# A nanobody against DNA polymerase III subunit psi

The target was DNA polymerase III subunit psi from Gammaproteobacteria.

Target sequence: MGIQQWELIHPERLMGFQPVKQSLDQACRLLLVANEPPQGSEILLLERILKSFHLELAMVRHIAPTQLNNLAYDGLEWIWFAGCDLLPHQAQKQLHSPRLSDIDGNTQYRRALWQQICAYQGTAS

Starting nanobody, numbered sequentially like the target: QLQLVESGGGLVQAGGSMRLSCAASRNIEFYYMGWHRQAPGKQRELVAKIFEKKTDYADSVKGRFTISRDNTKNTVYLQMNSLKVEDTAVYYCAASYFGSIEYYWGQGTQVTVSS

The two are predicted to dock like this:
Amino acid sequence: MGIQQWELIHPERLMGFQPVKQSLDQACRLLLVANEPPQGSEILLLERILKSFHLELAMVRHIAPTQLNNLAYDGLEWIWFAGCDLLPHQAQKQLHSPRLSDIDGNTQYRRALWQQICAYQGTAS
Amino acid sequence: QLQLVESGGGLVQAGGSMRLSCAASRNIEFYYMGWHRQAPGKQRELVAKIFEKKTDYADSVKGRFTISRDNTKNTVYLQMNSLKVEDTAVYYCAASYFGSIEYYWGQGTQVTVSS
Repeated sequence: MGIQQWELIHPERLMGFQPVKQSLDQACRLLLVANEPPQGSEILLLERILKSFHLELAMVRHIAPTQLNNLAYDGLEWIWFAGCDLLPHQAQKQLHSPRLSDIDGNTQYRRALWQQICAYQGTAS
Repeated sequence: QLQLVESGGGLVQAGGSMRLSCAASRNIEFYYMGWHRQAPGKQRELVAKIFEKKTDYADSVKGRFTISRDNTKNTVYLQMNSLKVEDTAVYYCAASYFGSIEYYWGQGTQVTVSS
């Protein structure tokens, strides 16, 4: 039944539910925290950004900010808050930016994001 | 809205092979895809999952089952070899878009392995 599957898959939508944390996949090196997952041209932008610090799309997972406390993770390398407020986390390295759609085509926002990445990578120039 | 339809289940003798298919109603690029199973009286368990070219398997099926995808056909497969009676279950396809949790499920296909 769809309702029972919904309860098993989307526990955060149930009134009174106390969620059991789900574990982040070990292949994930970057957790993207954003209200919506990347779509359309945002995926192309994401791929270009990831290349600059040697990541690929297969290493990225998305989660909504409201669900971050329901996710168990340990040893996560990167967390990226895009278009939402920073939240407490245990990732090694943090990025904060506007929404992916707002970064595309905005030189100032892209530069600010690159500065954060460069600070962690130690890139010359 | 993504719809998933499993096919390819049926009756097979122990030691045999079977291939399950999961047809998606739209492009599955960037979808986290997986196969789960539920035997009678047991909890649903993850069998295999795939995102891009990276795969992961339950210990009970490693070396026997292979998950794969064909994005041009919007289809995910589960090749099951060296089948055991313990593999008898309803097999479900599941998906989520870039997600950490699965949002979409198929209706399931029965696999019965006879001794």

All structures and binding outcomes described here were predicted, not measured.

## CDR2 and CDR3 around target A58 and H62

The first mutant, F51D, replaced a CDR2 phenylalanine that lay against target A58 and R61. Its predicted binding outlook was negative relative to the starting design, which remained the template. No reliable pose emerged, suggesting that a short carboxylate could not replace the ring's packing.

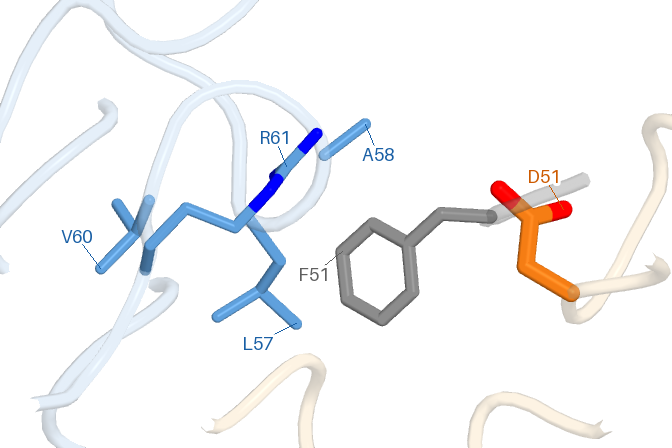
F51D near target L57, A58, V60 and R61, with the old side chain gray, the new one orange and target residues blue. The close-ups each come from a single predicted structure, whose polar contacts are dashed; a bond that most other predictions lack is treated as absent in the text.

E52L/I101Y changed a CDR2 glutamate resting on target A58 and a CDR3 isoleucine touching target Q22. Predicted binding far surpassed that of the template, and this mutant took its place. In a shifted pose, L52 covered target L57 and A58, while Y101 met target Q67 and N70. The binder's G99 backbone and S100 gained hydrogen bonds to target R61 and H62, respectively. Leucine plausibly suited the nonpolar patch and tyrosine the polar amides, but neither substitution was tested alone.

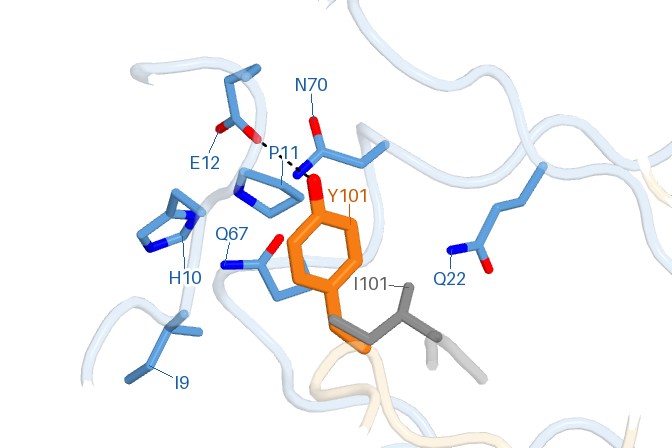
I101Y near target Q22, Q67 and N70, with the old binder laid onto the new pose.

Y97R/G99I altered two CDR3 residues. Y97 had packed against target P37 and Q39 and hydrogen-bonded to the P38 backbone, while G99 made its backbone bond to target R61. The computed verdict was a large loss, with no dependable pose. Removing the ring or crowding the glycine site could have been responsible.

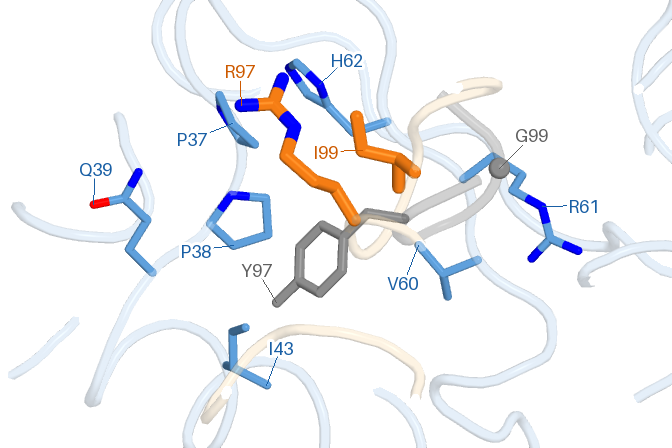
Y97R/G99I beside target P37, P38, Q39 and R61.

L52I/F98E changed the leucine on target L57 and A58, along with a phenylalanine that nestled among target P38, I43 and L57 and paired backbones with H62. The combination was predicted to strongly disfavor complex formation. The binder could not be placed reliably, probably more because of a charge at a hydrophobic site than because of the conservative L52I.

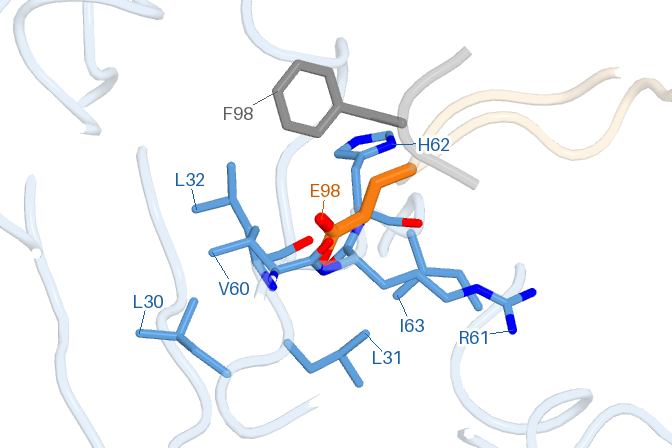
F98E near target V60, R61, H62 and I63, with the mutant laid onto the earlier pose.

K54S shortened a CDR2 lysine that leaned on target A58. Modelled binding remained comparable, and the template was kept. S54 only grazed target A27 and A58, but the pose moved and binder K53 formed a salt bridge with target E56, perhaps compensating.

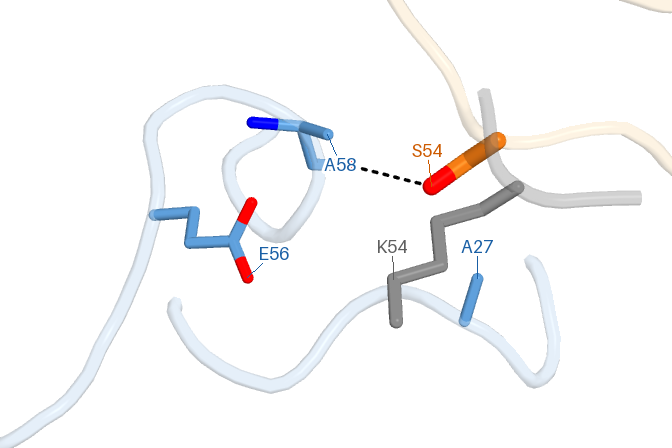
K54S beside target A27, E56 and A58.

F51D/E102T removed the ring then touching target A58 and a CDR3 glutamate with no persistent target contact. This mutant was predicted to be a far weaker binder than the template and had no trustworthy pose. That agreed with the earlier F51D result, although the share of E102T was unknown.

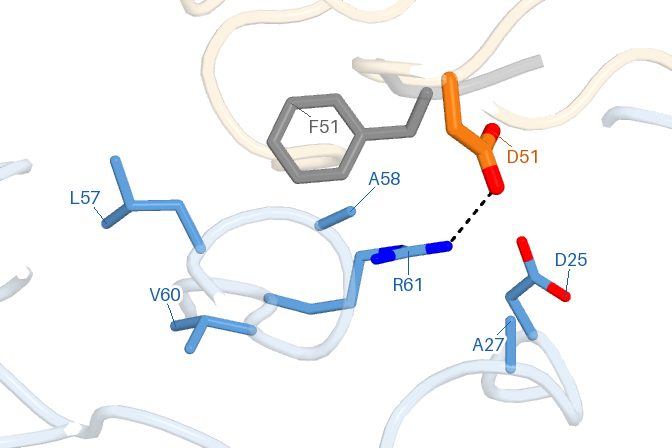
F51D amid target D25, L57, A58 and R61.

## The surface around target D25 and R61

Y32D replaced a CDR1 tyrosine that hydrogen-bonded to the backbone of target V60. The predicted outlook was positive, and the mutant became the template, retaining E52L/I101Y. D32 formed a salt bridge with target R61, which apparently outweighed the nearby like charge of target D25. As the pose adjusted, binder F51 regained target R61, binder Y103 reached target Q22, and binder G99 lost its backbone bond.

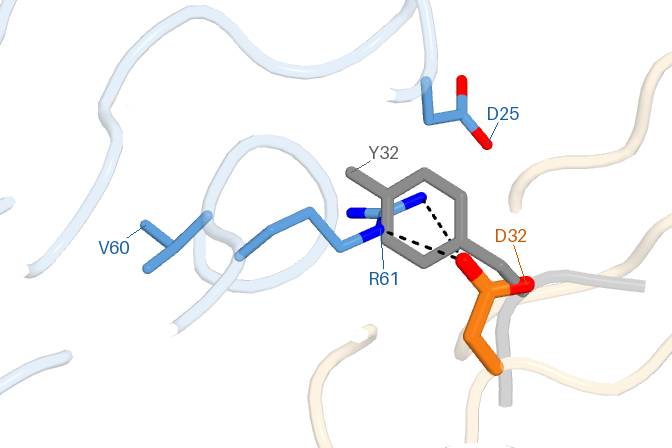
Y32D beside target D25, V60 and R61.

F51W enlarged the ring lying on target A58 and R61. Its predicted binding trailed that of the template. W51 kept both contacts and added a hydrogen bond to the A58 backbone, while binder F98 reached target L46 and binder K49 stopped packing against target D25. These contacts did not readily explain the decline.

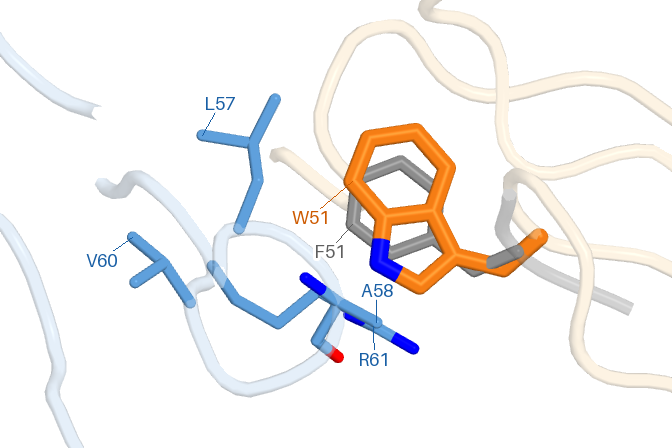
F51W against target L57, A58, V60 and R61.

F30I/F51E exchanged two phenylalanines, one in CDR1 touching target I43 and L57, the other on target A58 and R61. The computed verdict was a heavy loss, and the binder's placement was uncertain. Lost aromatic packing at either site was a likely cause, and nearby target R61 apparently could not rescue an acid at position 51.

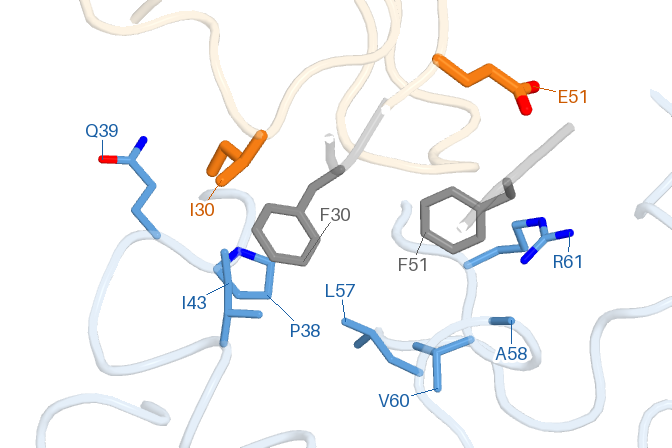
F30I/F51E with target I43, L57, A58 and R61.

## Target P38, I43 and L57 and their surroundings

F98Y added a hydroxyl to the ring seated among target P38, I43 and L57. In the prediction, this greatly disfavored complex formation. The pose shifted, and Y98 kept target P38 and the backbone bond with H62 but traded I43 and L57 for V60. Binder K49 also lost its packing against target D25. The nonpolar site seemed unable to accommodate the hydroxyl.

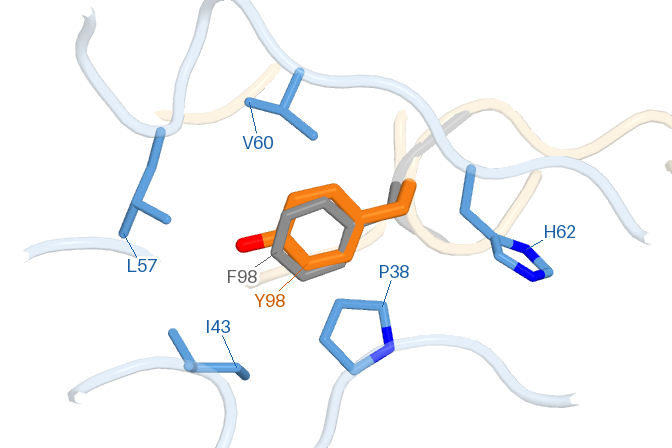
F98Y among target P38, I43, L57, V60 and H62.

F51Q put a neutral amide in place of the ring on target A58 and R61. Predicted binding deteriorated sharply, leaving no credible pose. Negative charge therefore could not be the whole difficulty at this position, which appeared to need a nonpolar ring of phenylalanine's size.

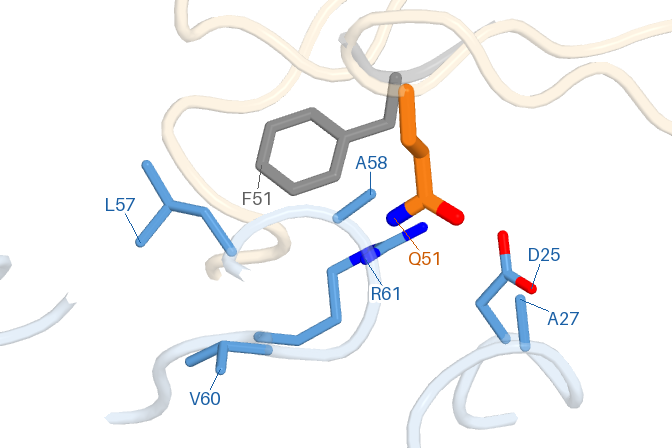
F51Q near target A58 and R61, with the mutant laid onto the earlier pose.

Y97F/S100L removed two hydroxyls from CDR3. Y97 had touched target P37 and Q39 and bonded to the P38 backbone, while S100 hydrogen-bonded to target H62. The mutant was expected to be a much weaker binder than the template. No convincing complex was found, perhaps because both side chains had lost the ability to hydrogen-bond.

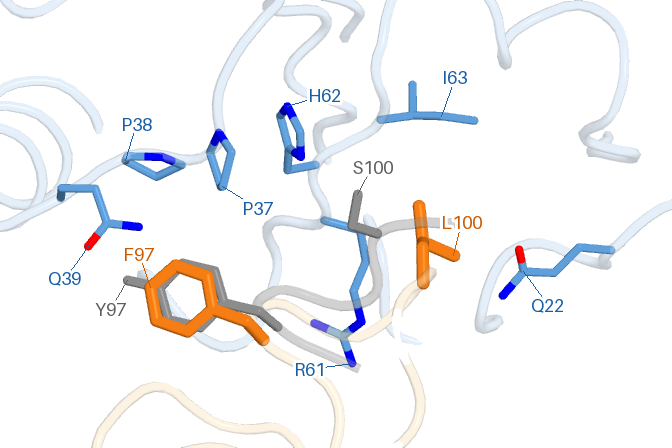
Y97F/S100L near target P37, P38, Q39 and H62.

F30T/Y97F combined the same change beside target P38 with removal of the ring on target I43 and L57. The predicted outlook was strongly negative, and the pose was unresolved. Threonine probably covered the hydrophobic patch poorly, though the missing tyrosine hydroxyl could equally have mattered.

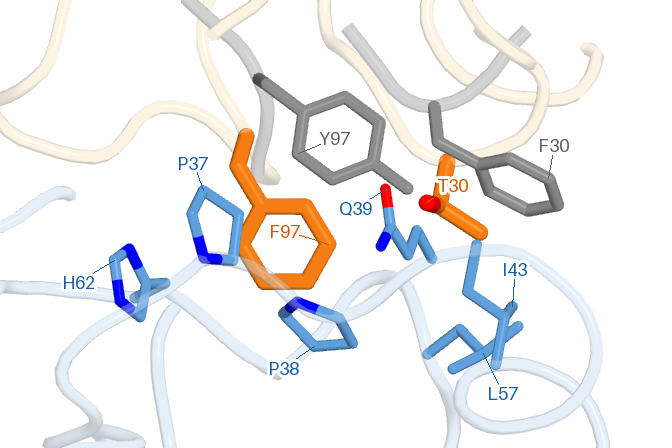
F30T/Y97F with target P37, P38, Q39, I43 and L57.

## From target D25 across the R61–H62 strand

K49H replaced a CDR2 lysine that packed against target D25 and formed a salt bridge with it. Computed binding resembled that of the template, which was retained. In a shifted pose, H49 only brushed target D25, and binder Y103 left target Q22. The salt bridge seemed to contribute little, as is common for ion pairs exposed to water.

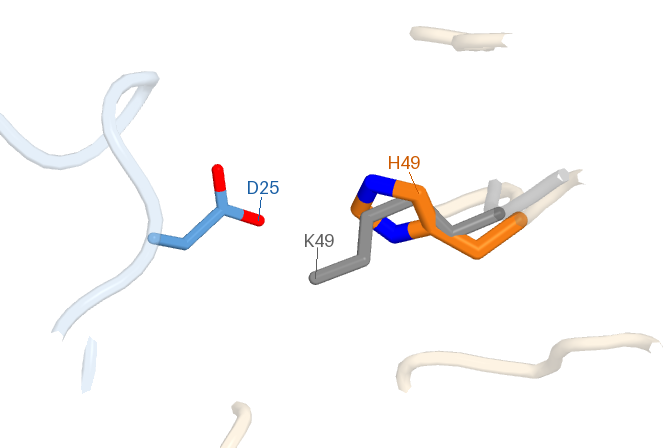
K49H beside target D25.

F51D was then made in the template carrying D32, again removing the ring from target A58 and R61. The predicted verdict was a large loss, without a well-defined pose. The contacts acquired elsewhere apparently could not stand in for this packing.

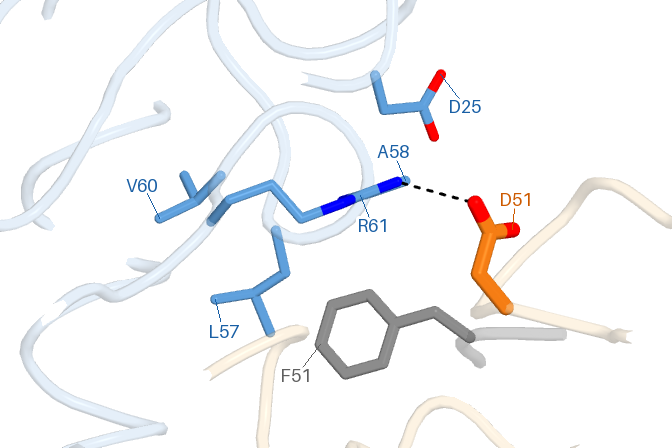
F51D near target D25, A58, V60 and R61.

G99R/Y101H changed a glycine that skimmed target R61 and H62 and a tyrosine lying on target Q22, Q67 and N70. The pair was predicted to disfavor complex formation severely. R99 formed a salt bridge with target D25, hydrogen-bonded to the A58 backbone, and both packed against and bonded to R61, while H101 kept only target Q67. The pose moved, bringing binder F98 to target L46 and V60 but costing the D32 salt bridge and F51 packing at target R61, as well as the contact of binder Y103 with target Q22. The new contacts may have displaced more valuable ones, although neither substitution was isolated.

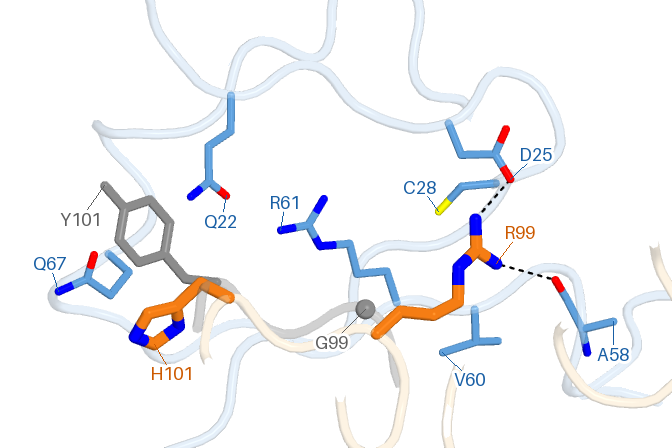
G99R/Y101H with target Q22, D25, A58, R61 and Q67.

F51H/Y97L altered the phenylalanine on target A58 and R61 and the tyrosine along target P37, P38 and Q39. Modelled binding deteriorated greatly, and no pose could be trusted. Histidine was presumably too small or polar, while leucine offered neither tyrosine's flat face nor its hydroxyl. Either might have sufficed.

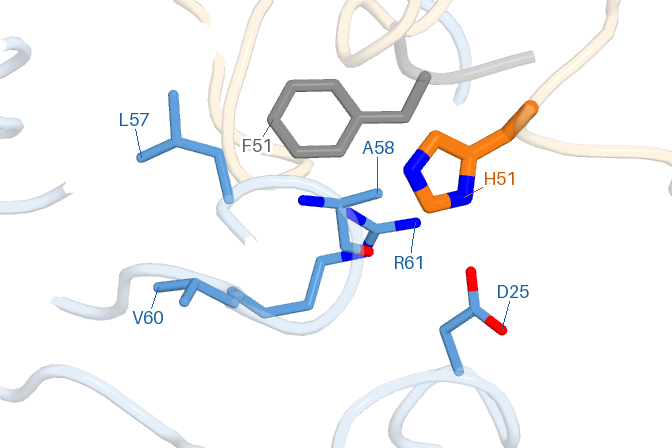
F51H near target D25, L57, A58 and R61.

F98L placed a smaller aliphatic side chain where the ring met target P38, I43 and L57. The mutant was predicted to be a far weaker binder than the template. L98 touched target P38 and H62 and kept the backbone bond, but no longer reached I43 or L57, and binder S100 lost its bond to target H62. As with F98Y, losing I43 and L57 appeared costly, so hydrophobicity without the matching shape seemed insufficient.

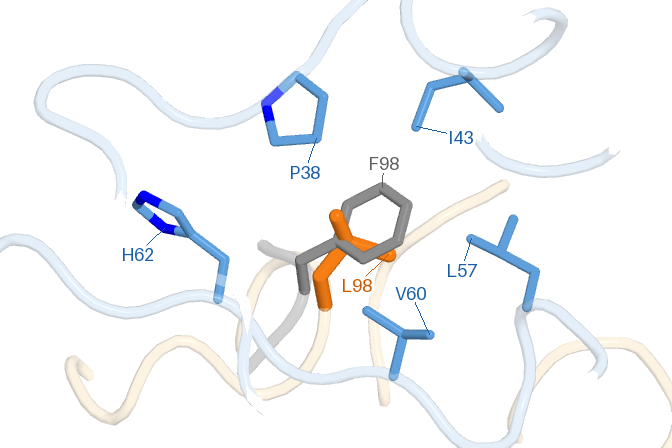
F98L among target P38, I43, L57, V60 and H62.

## The interface as a whole

The best design of the series carried Y32D/E52L/I101Y. It had a confidently modelled interface and was predicted to bind far better than the starting nanobody.

Final sequence: QLQLVESGGGLVQAGGSMRLSCAASRNIEFYDMGWHRQAPGKQRELVAKIFLKKTDYADSVKGRFTISRDNTKNTVYLQMNSLKVEDTAVYYCAASYFGSYEYYWGQGTQVTVSS

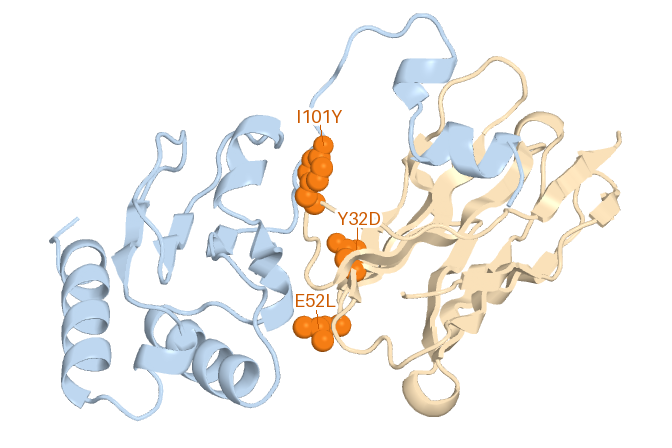
The final complex, with the target pale blue, the binder pale orange and the side chains that differ from the start as orange spheres.

The predictions favored an aromatic core in the binder, above all phenylalanine at 98 against target P38, I43 and L57, and phenylalanine at 51 against target A58 and R61. They also favored an acid at binder position 32 to pair with target R61. On the evidence of paired substitutions only, they favored leucine at 52 on target L57 and A58, tyrosine at 101 on target Q22, Q67 and N70, and keeping binder F30, Y97, G99 and S100.

Binder K49 and K54 each tolerated the one replacement tried. The changes to avoid were acidic, polar or larger side chains at 51, an added hydroxyl or a lost ring at 98, and, less certainly, bulk at 99 or removal of the hydroxyls at 97 and 100.